Client: The target is a DUF3060 domain-containing protein from an unclassified Mycobacterium.

Target sequence: MNWSIPCRAVAAGAIAIAFTSAPTGLAKNGDTHVTGEGVEQTVDCNGATLLVDGTRNVVNALGTCWAISVMGSGHTVVADNVIHDITVYGSNESVFFKNGDPVVWDRGRELGMTNRVSHVGS

Starting antibody Fv, numbered sequentially along each chain: VH: EVQLQQSGTVLARPGASVKMSCEASGYTFTNYVFHWVKQRPGQGLEWIGAIILRNGKPSYIQKFKGKAKLTAVTSTTSVYMELSSLTNEDSAVYYCTLLDVDEDLTYWGQGTLVTVSA VL: EIVLTQSPVTLSVTPGDSVSLSCRASRDIFLGVHWFQQTSHESPRLLIKYASILESGIPSRFSGSGSGTDFTLSINSVETEDFGMYFCQQDTPHLLTFGGGTKLEIK

This is the structural model for those sequences.
Amino acid sequence: MNWSIPCRAVAAGAIAIAFTSAPTGLAKNGDTHVTGEGVEQTVDCNGATLLVDGTRNVVNALGTCWAISVMGSGHTVVADNVIHDITVYGSNESVFFKNGDPVVWDRGRELGMTNRVSHVGS
Amino acid sequence: EVQLQQSGTVLARPGASVKMSCEASGYTFTNYVFHWVKQRPGQGLEWIGAIILRNGKPSYIQKFKGKAKLTAVTSTTSVYMELSSLTNEDSAVYYCTLLDVDEDLTYWGQGTLVTVSA
Amino acid sequence: EIVLTQSPVTLSVTPGDSVSLSCRASRDIFLGVHWFQQTSHESPRLLIKYASILESGIPSRFSGSGSGTDFTLSINSVETEDFGMYFCQQDTPHLLTFGGGTKLEIK
Repeated sequence: MNWSIPCRAVAAGAIAIAFTSAPTGLAKNGDTHVTGEGVEQTVDCNGATLLVDGTRNVVNALGTCWAISVMGSGHTVVADNVIHDITVYGSNESVFFKNGDPVVWDRGRELGMTNRVSHVGS
Repeated sequence: EVQLQQSGTVLARPGASVKMSCEASGYTFTNYVFHWVKQRPGQGLEWIGAIILRNGKPSYIQKFKGKAKLTAVTSTTSVYMELSSLTNEDSAVYYCTLLDVDEDLTYWGQGTLVTVSA
Repeated sequence: EIVLTQSPVTLSVTPGDSVSLSCRASRDIFLGVHWFQQTSHESPRLLIKYASILESGIPSRFSGSGSGTDFTLSINSVETEDFGMYFCQQDTPHLLTFGGGTKLEIK
């Protein structure tokens, strides 16, 4: 998996948002981790799990994800294809998937957490 | 209310395989995820893996990949676990469970005792 | 991998005592752990969900607290039916993990 090079201009106009692009292929146990504050990132799940944490990140997940797990708050994830499950733990999470028939687990409803997971046209 | 009925006690030799079953009855839910949990005598609970009833897609903890095989039959609301290459370490009670606290689906089967004797 | 460590391993008490059982995680558990009880060779049952929410039908002498990596199950005035094993559990969707358990036994 390839990471985009973090943007050196992060501090130039953004409220400490964008980071310079990281080297290619950052994954943890084969899984892709996105953690940040207001970061927009494109990743390839490469058949593994995408894990998103932090706040207000926007993630474009290309290729096939085995699963997607979203923690924190205010994230937007757009995914090409999800195989197994999409699990959201936080508040105001939005996950849109184009293909696949994953099980959707919207956790914490008894804690008042609300999220949106939608199958969108491919 | 859901009931999970598991297949009966198994006595097996080392090296053999065993296939056990779990059938859900009562309330019908379309998104059942069945989990399998191992408990050796006097020991804690060890998660093996899960299978989505609707699409038959399993997941496993690394320790049990290749040891356990999960399958599902949607028409009977049933899931199966096959354990292969049995050793004494496989002697345990195996529970099938539903563990979805947000859907109020926290049910455990009665357990299947597997005894592997040399 | 998330490891849940429960302590003490065994807790011997007299009915009427109040007790606290600890569950410590190797990393933050975002929405908290769930607690299960297993008495007398029976299947486990859910007591507490999301660290502190009492499951319907569970007596109010049970309560849960904690966040992050430290969670506690409390039993106010233990009754004879409470003796048995107690497990904490985290439910990351791809890896469920149970703690090793605490045995609550009569002194």

Consultant: Every structure and outcome here is computed, so the verdicts reflect predictions rather than measured affinities.

Client: Is heavy-chain D102W predicted to bind more tightly than its parent, the starting design?

Consultant: No, far less tightly. In the parent, this CDR-H3 aspartate forms a salt bridge with target R107 and hydrogen-bonds to the backbone of G108 and R109. The variant has no reliable pose, but tryptophan's bulk and lack of charge probably suit this polar spot poorly.

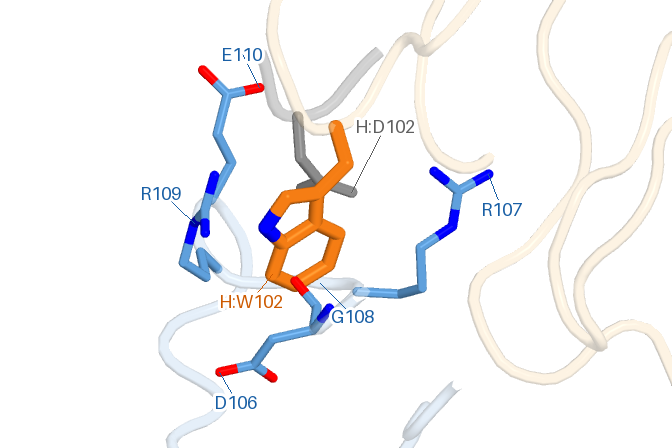
Heavy-chain D102W overlaid on the parent's pose near target R107, G108 and R109, with the old side chain gray, the new one orange and target residues blue. Each close-up shows one of several predicted models, with close polar atoms joined by dashes; the discussion ignores those that don't recur across predictions.

Client: Is heavy-chain P58Y with light-chain D91R an upgrade?

Consultant: No, a large predicted downgrade. Heavy-chain P58 only grazes target W66 and H84, while light-chain D91, in CDR-L3, pairs with target R107 and hydrogen-bonds to Y89 through its backbone. No convincing complex emerges. Arginine facing arginine could be repulsive, but either substitution may be responsible.

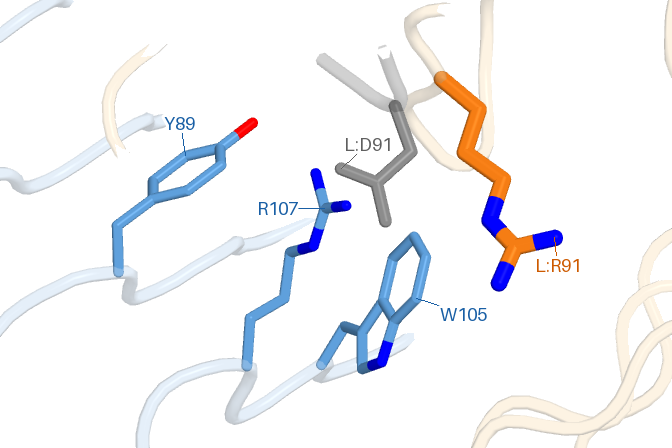
Light-chain D91R near target Y89, W105 and R107.

Client: True or false: heavy-chain I52N and the parent bind about equally?

Consultant: False; predicted binding is far worse. The CDR-H2 isoleucine rests against target H84 and V103. Asparagine yields no dependable pose, which suggests that this patch needs a nonpolar partner and gains nothing from an amide of similar size.

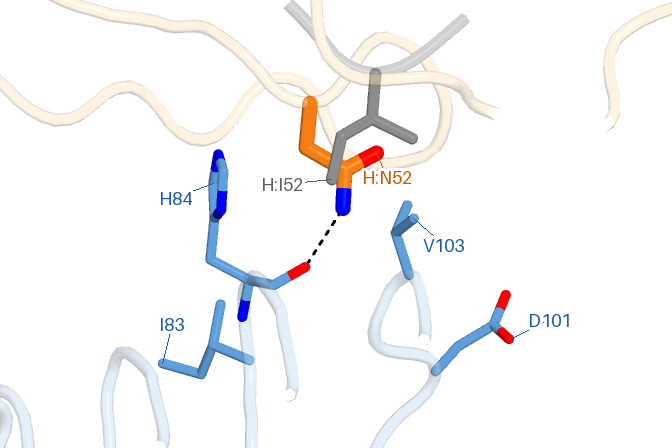
Heavy-chain I52N near target H84 and V103.

Client: Does heavy-chain D100V tighten predicted binding?

Consultant: No, it is about as tight. This CDR-H3 position loses its salt bridge with target R107, and valine makes no lasting contact. Heavy-chain N31 gains a contact with target V103, while heavy-chain S59 and D102 lose some of theirs. The bridge may be dispensable because heavy-chain D102 and light-chain D91 still pair with R107. The parent stays.

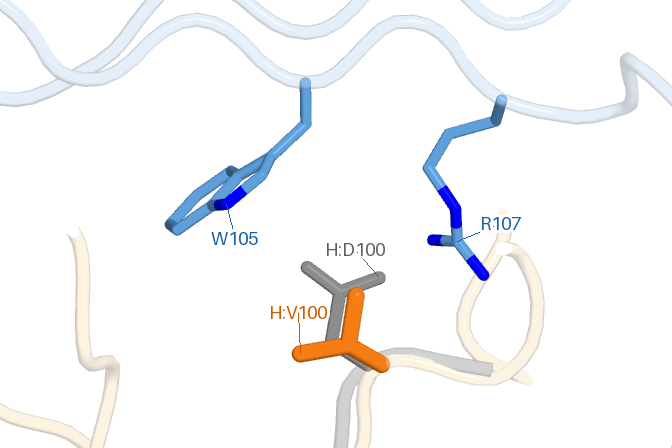
Heavy-chain D100V near target W105 and R107.

Client: Would heavy-chain D102G be an upgrade?

Consultant: No, the prediction is a large downgrade. Glycine removes the carboxylate that engages target R107 and the neighboring backbone, and the complex cannot be placed with confidence. Since both a large replacement and a tiny one fare badly, losing the aspartate looks like the common cause.

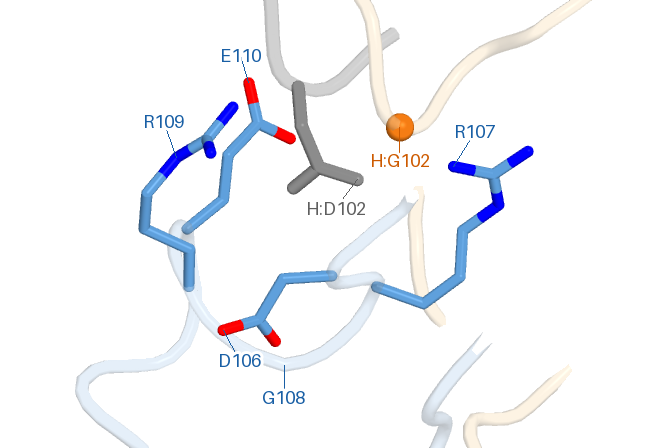
Heavy-chain D102G near target R107, G108 and R109.

Client: Suppose I claim that heavy-chain R54K binds about as well as the parent.

Consultant: True, the predictions are about equal. In CDR-H2, arginine forms a salt bridge with target D101 and hydrogen-bonds to the backbone of D101 and P102. Lysine keeps only the bridge, and light-chain P93 also slips off target T87. Those hydrogen bonds appear expendable while the positive charge remains. Arginine is retained.

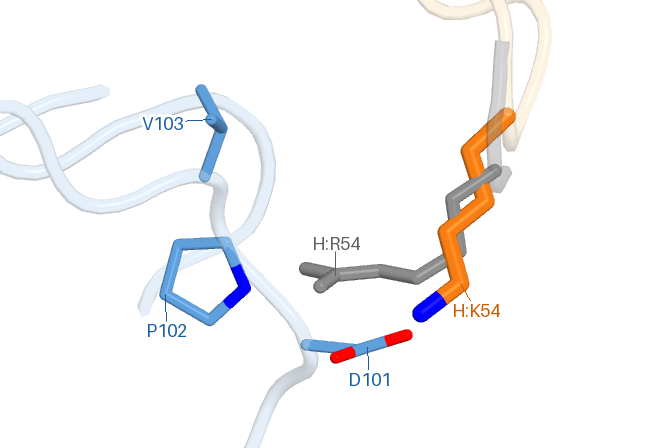
Heavy-chain R54K near target D101 and P102.

Client: Does heavy-chain R54Y with light-chain D91I bind more tightly than the parent?

Consultant: No, it is modelled to bind far less tightly. The pair removes the charges that meet target D101 and R107, and no trustworthy pose remains. Both variants lacking light-chain D91 fare badly, but each carries another substitution, so its role is not isolated.

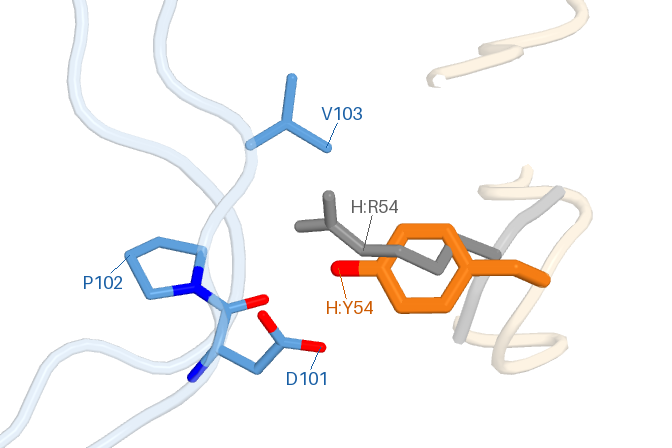
Heavy-chain R54Y overlaid on the parent's pose near target D101, P102 and V103.

Client: Is light-chain I53L an upgrade?

Consultant: Yes, a predicted upgrade. In CDR-L2, isoleucine lies against target L111, whereas leucine leans on E110 in the same helix. Light-chain K49 also gains packing with target E110, light-chain D91 with W105, and heavy-chain N31 with V103, though light-chain P93 leaves T87. Leucine branches farther from the backbone, which may let the interface settle better. This becomes the parent.

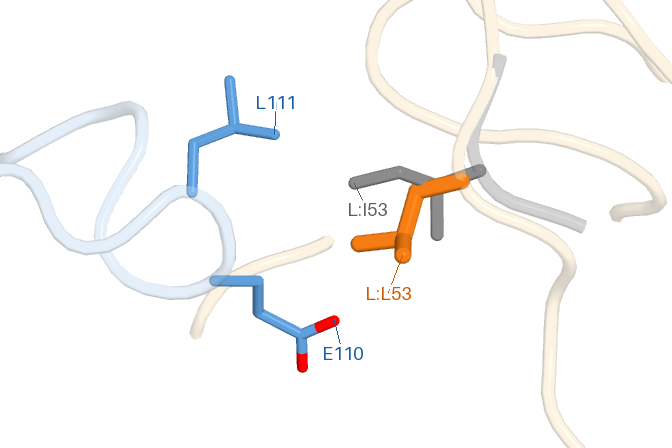
Light-chain I53L near target E110 and L111.

Client: True or false: heavy-chain V101T and this parent bind about equally?

Consultant: False; the variant is expected to bind worse. Both side chains at this CDR-H3 position only brush target R107 and E110, and light-chain D91 loses its packing with target W105. Threonine puts a hydroxyl in place of a methyl, which might disturb the loop, but its own contacts do not explain the drop.

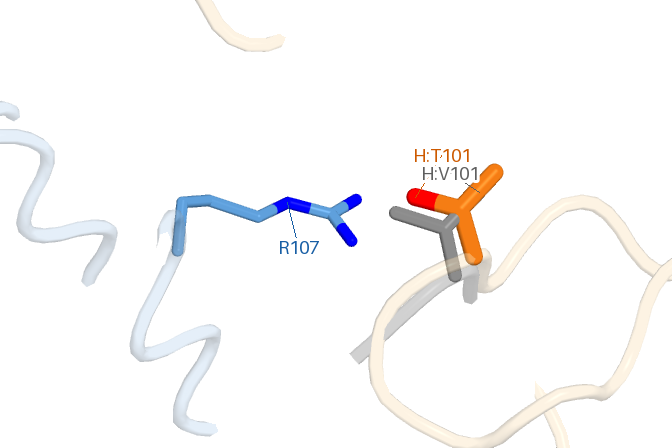
Heavy-chain V101T near target R107.

Client: Does light-chain L31F bind more tightly?

Consultant: No, less tightly in the prediction. The CDR-L1 leucine sits against target Y89, R107 and M113. Phenylalanine keeps these and adds G108 and L111, but heavy-chain N31 and V33 lose target V103, and heavy-chain N55 loses its hydrogen bond to target D101. The ring may shift the fit, so extra local contact need not help.

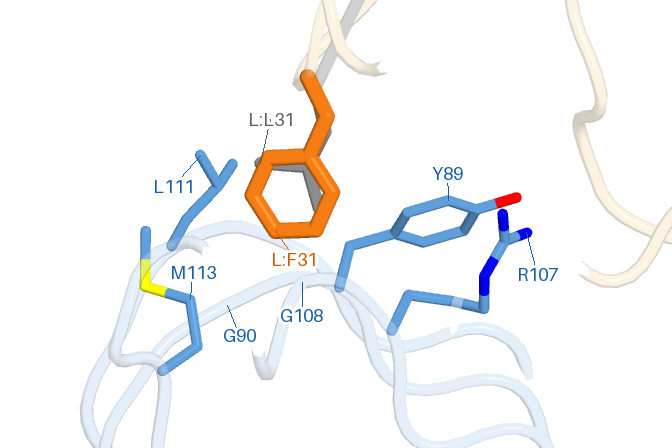
Light-chain L31F near target Y89, R107, G108, L111 and M113.

Client: Is heavy-chain S59T an upgrade?

Consultant: No, more of a predicted sidegrade. The CDR-H2 serine hardly reaches target H84, while threonine, with its extra methyl, settles against it. That small gain apparently counts for little, and serine stays.

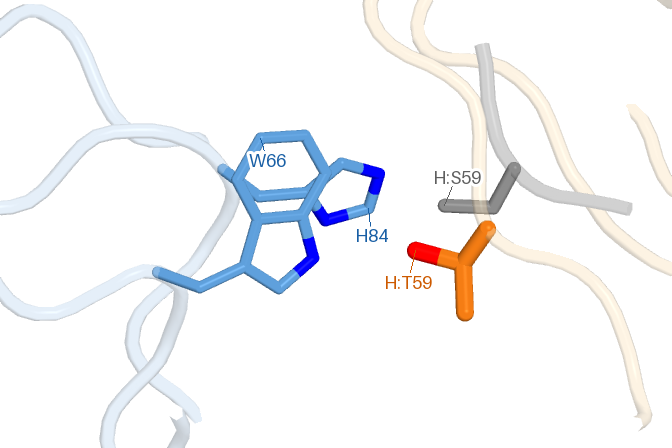
Heavy-chain S59T near target W66 and H84.

Client: My claim is that heavy-chain D102K and the parent bind about equally.

Consultant: False; computed binding is far worse. The parent's aspartate nestles against target R107 and R109, with its salt bridge and hydrogen bonds intact. Lysine brings a positive charge toward those arginines and gives no credible pose. As with tryptophan and glycine, the missing carboxylate is the likely problem.

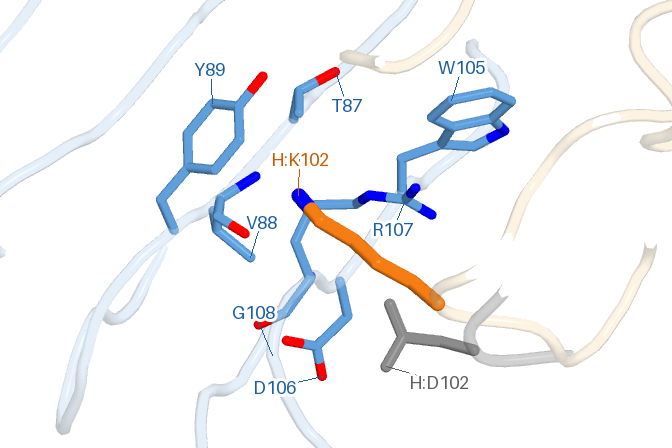
Heavy-chain D102K overlaid on the parent's pose near target Y89, W105 and R107.

Client: Does heavy-chain Y32A with light-chain P93I bind more tightly than the parent?

Consultant: Yes, it is predicted to bind more tightly. Neither residue at heavy-chain 32, in CDR-H1, holds a target contact. At light-chain 93, in CDR-L3, proline touches target D85, V103 and W105, and isoleucine keeps D85 and W105. Heavy-chain L99 now meets target W105, and heavy-chain V101 meets both V103 and W105, while heavy-chain N31, V33 and N55 each lose a contact.

CDR-H3 may therefore cover this hydrophobic strand better, though neither substitution can take the credit alone. Both pass into the new parent.

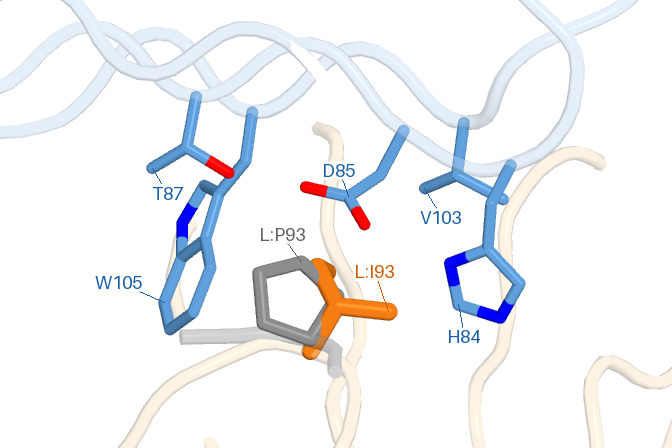
Light-chain P93I near target D85, V103 and W105.

Client: Is heavy-chain L105A with light-chain L31F an upgrade?

Consultant: No, a modelled downgrade. Heavy-chain 105, in CDR-H3, has no persistent target contact either way. The light-chain phenylalanine keeps target Y89 and R107 but trades M113 for G108 and L111. Light-chain Y50 moves from target L111 to R107, and heavy-chain N55 regains its bond to target D101. The result echoes L31F alone, although the alanine could contribute.

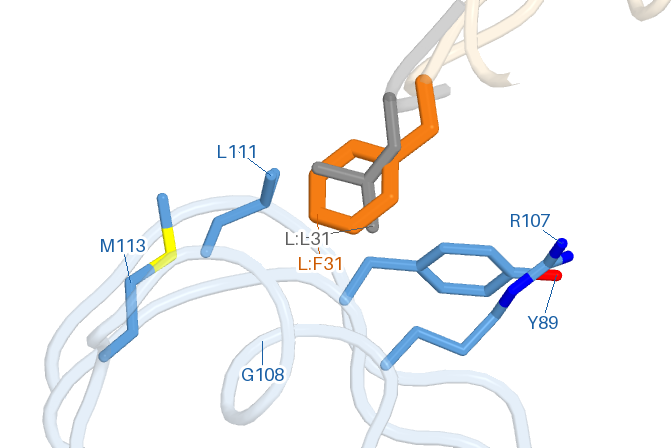
Light-chain L31F near target Y89, R107, G108, L111 and M113.

Client: True or false: light-chain L31M with light-chain I93N binds about as well as the parent?

Consultant: False; it is predicted to bind far worse. In the parent, light-chain L31 lies against target Y89, R107 and M113, and light-chain I93 against D85 and W105. The variant finds no reliable pose. Methionine is more flexible than leucine, and asparagine puts a polar group beside the target's tryptophan; either could be costly.

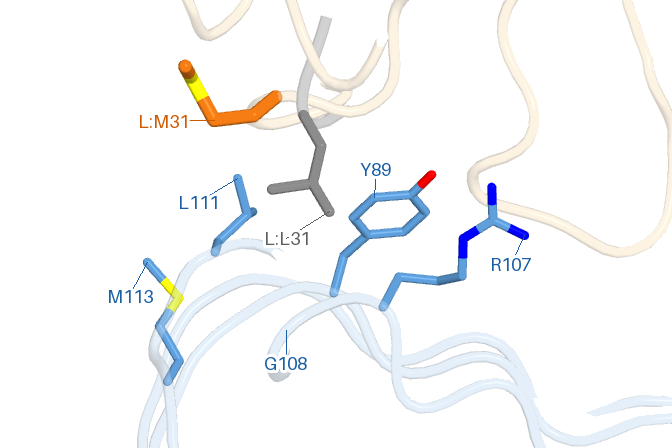
Light-chain L31M near target Y89, R107 and M113.

Client: Does light-chain I93Y bind more tightly than the parent?

Consultant: No, far less tightly by prediction. Isoleucine fits against target D85 and W105, whereas tyrosine leaves the pose unresolved. With proline and isoleucine both accommodated, and the asparagine and tyrosine variants faring badly, the site seems to prefer a compact nonpolar residue.

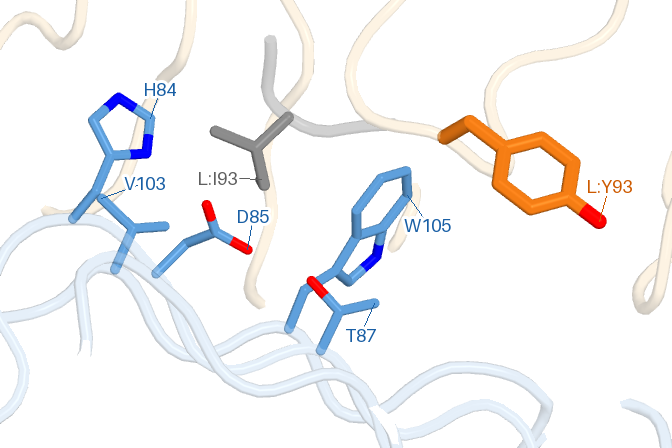
Light-chain I93Y overlaid on the parent's pose near target D85, V103 and W105.

Client: Which design comes out best overall?

Consultant: The one carrying heavy-chain Y32A and light-chain I53L and P93I. Its predicted binding is far better than the starting design's, with moderate confidence in the interface.

Final sequence: VH: EVQLQQSGTVLARPGASVKMSCEASGYTFTNAVFHWVKQRPGQGLEWIGAIILRNGKPSYIQKFKGKAKLTAVTSTTSVYMELSSLTNEDSAVYYCTLLDVDEDLTYWGQGTLVTVSA VL: EIVLTQSPVTLSVTPGDSVSLSCRASRDIFLGVHWFQQTSHESPRLLIKYASLLESGIPSRFSGSGSGTDFTLSINSVETEDFGMYFCQQDTIHLLTFGGGTKLEIK

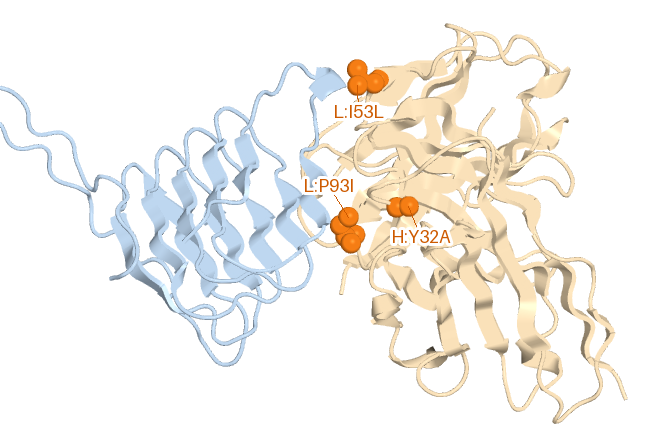
The whole final complex, with the target pale blue, the binder pale orange and side chains that differ from the start as orange spheres.

Client: What does this target want from a binder?

Consultant: The predictions favor nonpolar cover for target V103 and W105, supplied by heavy-chain I52, L99 and V101 and light-chain I93. They favor leucine at light-chain 31, against target Y89, R107 and M113, and at light-chain 53, against target E110 and L111. Light-chain F30 adds aromatic packing on target M71 and Y89, and light-chain Y50 on L111.

Complementary charges surround that packing: arginine or lysine at heavy-chain 54 for target D101, light-chain D91 for target R107, and light-chain K49 for target E110, though the last two are never tested alone. Heavy-chain 102 strongly favors aspartate. Its only steady contact in the final model is a backbone hydrogen bond to target R109, so the exact reason remains uncertain.

Heavy-chain D100V and S59T make little predicted difference. The changes to avoid are replacing heavy-chain D102, making heavy-chain 52 or 101 polar, and putting aromatic bulk at light-chain 31 or 93.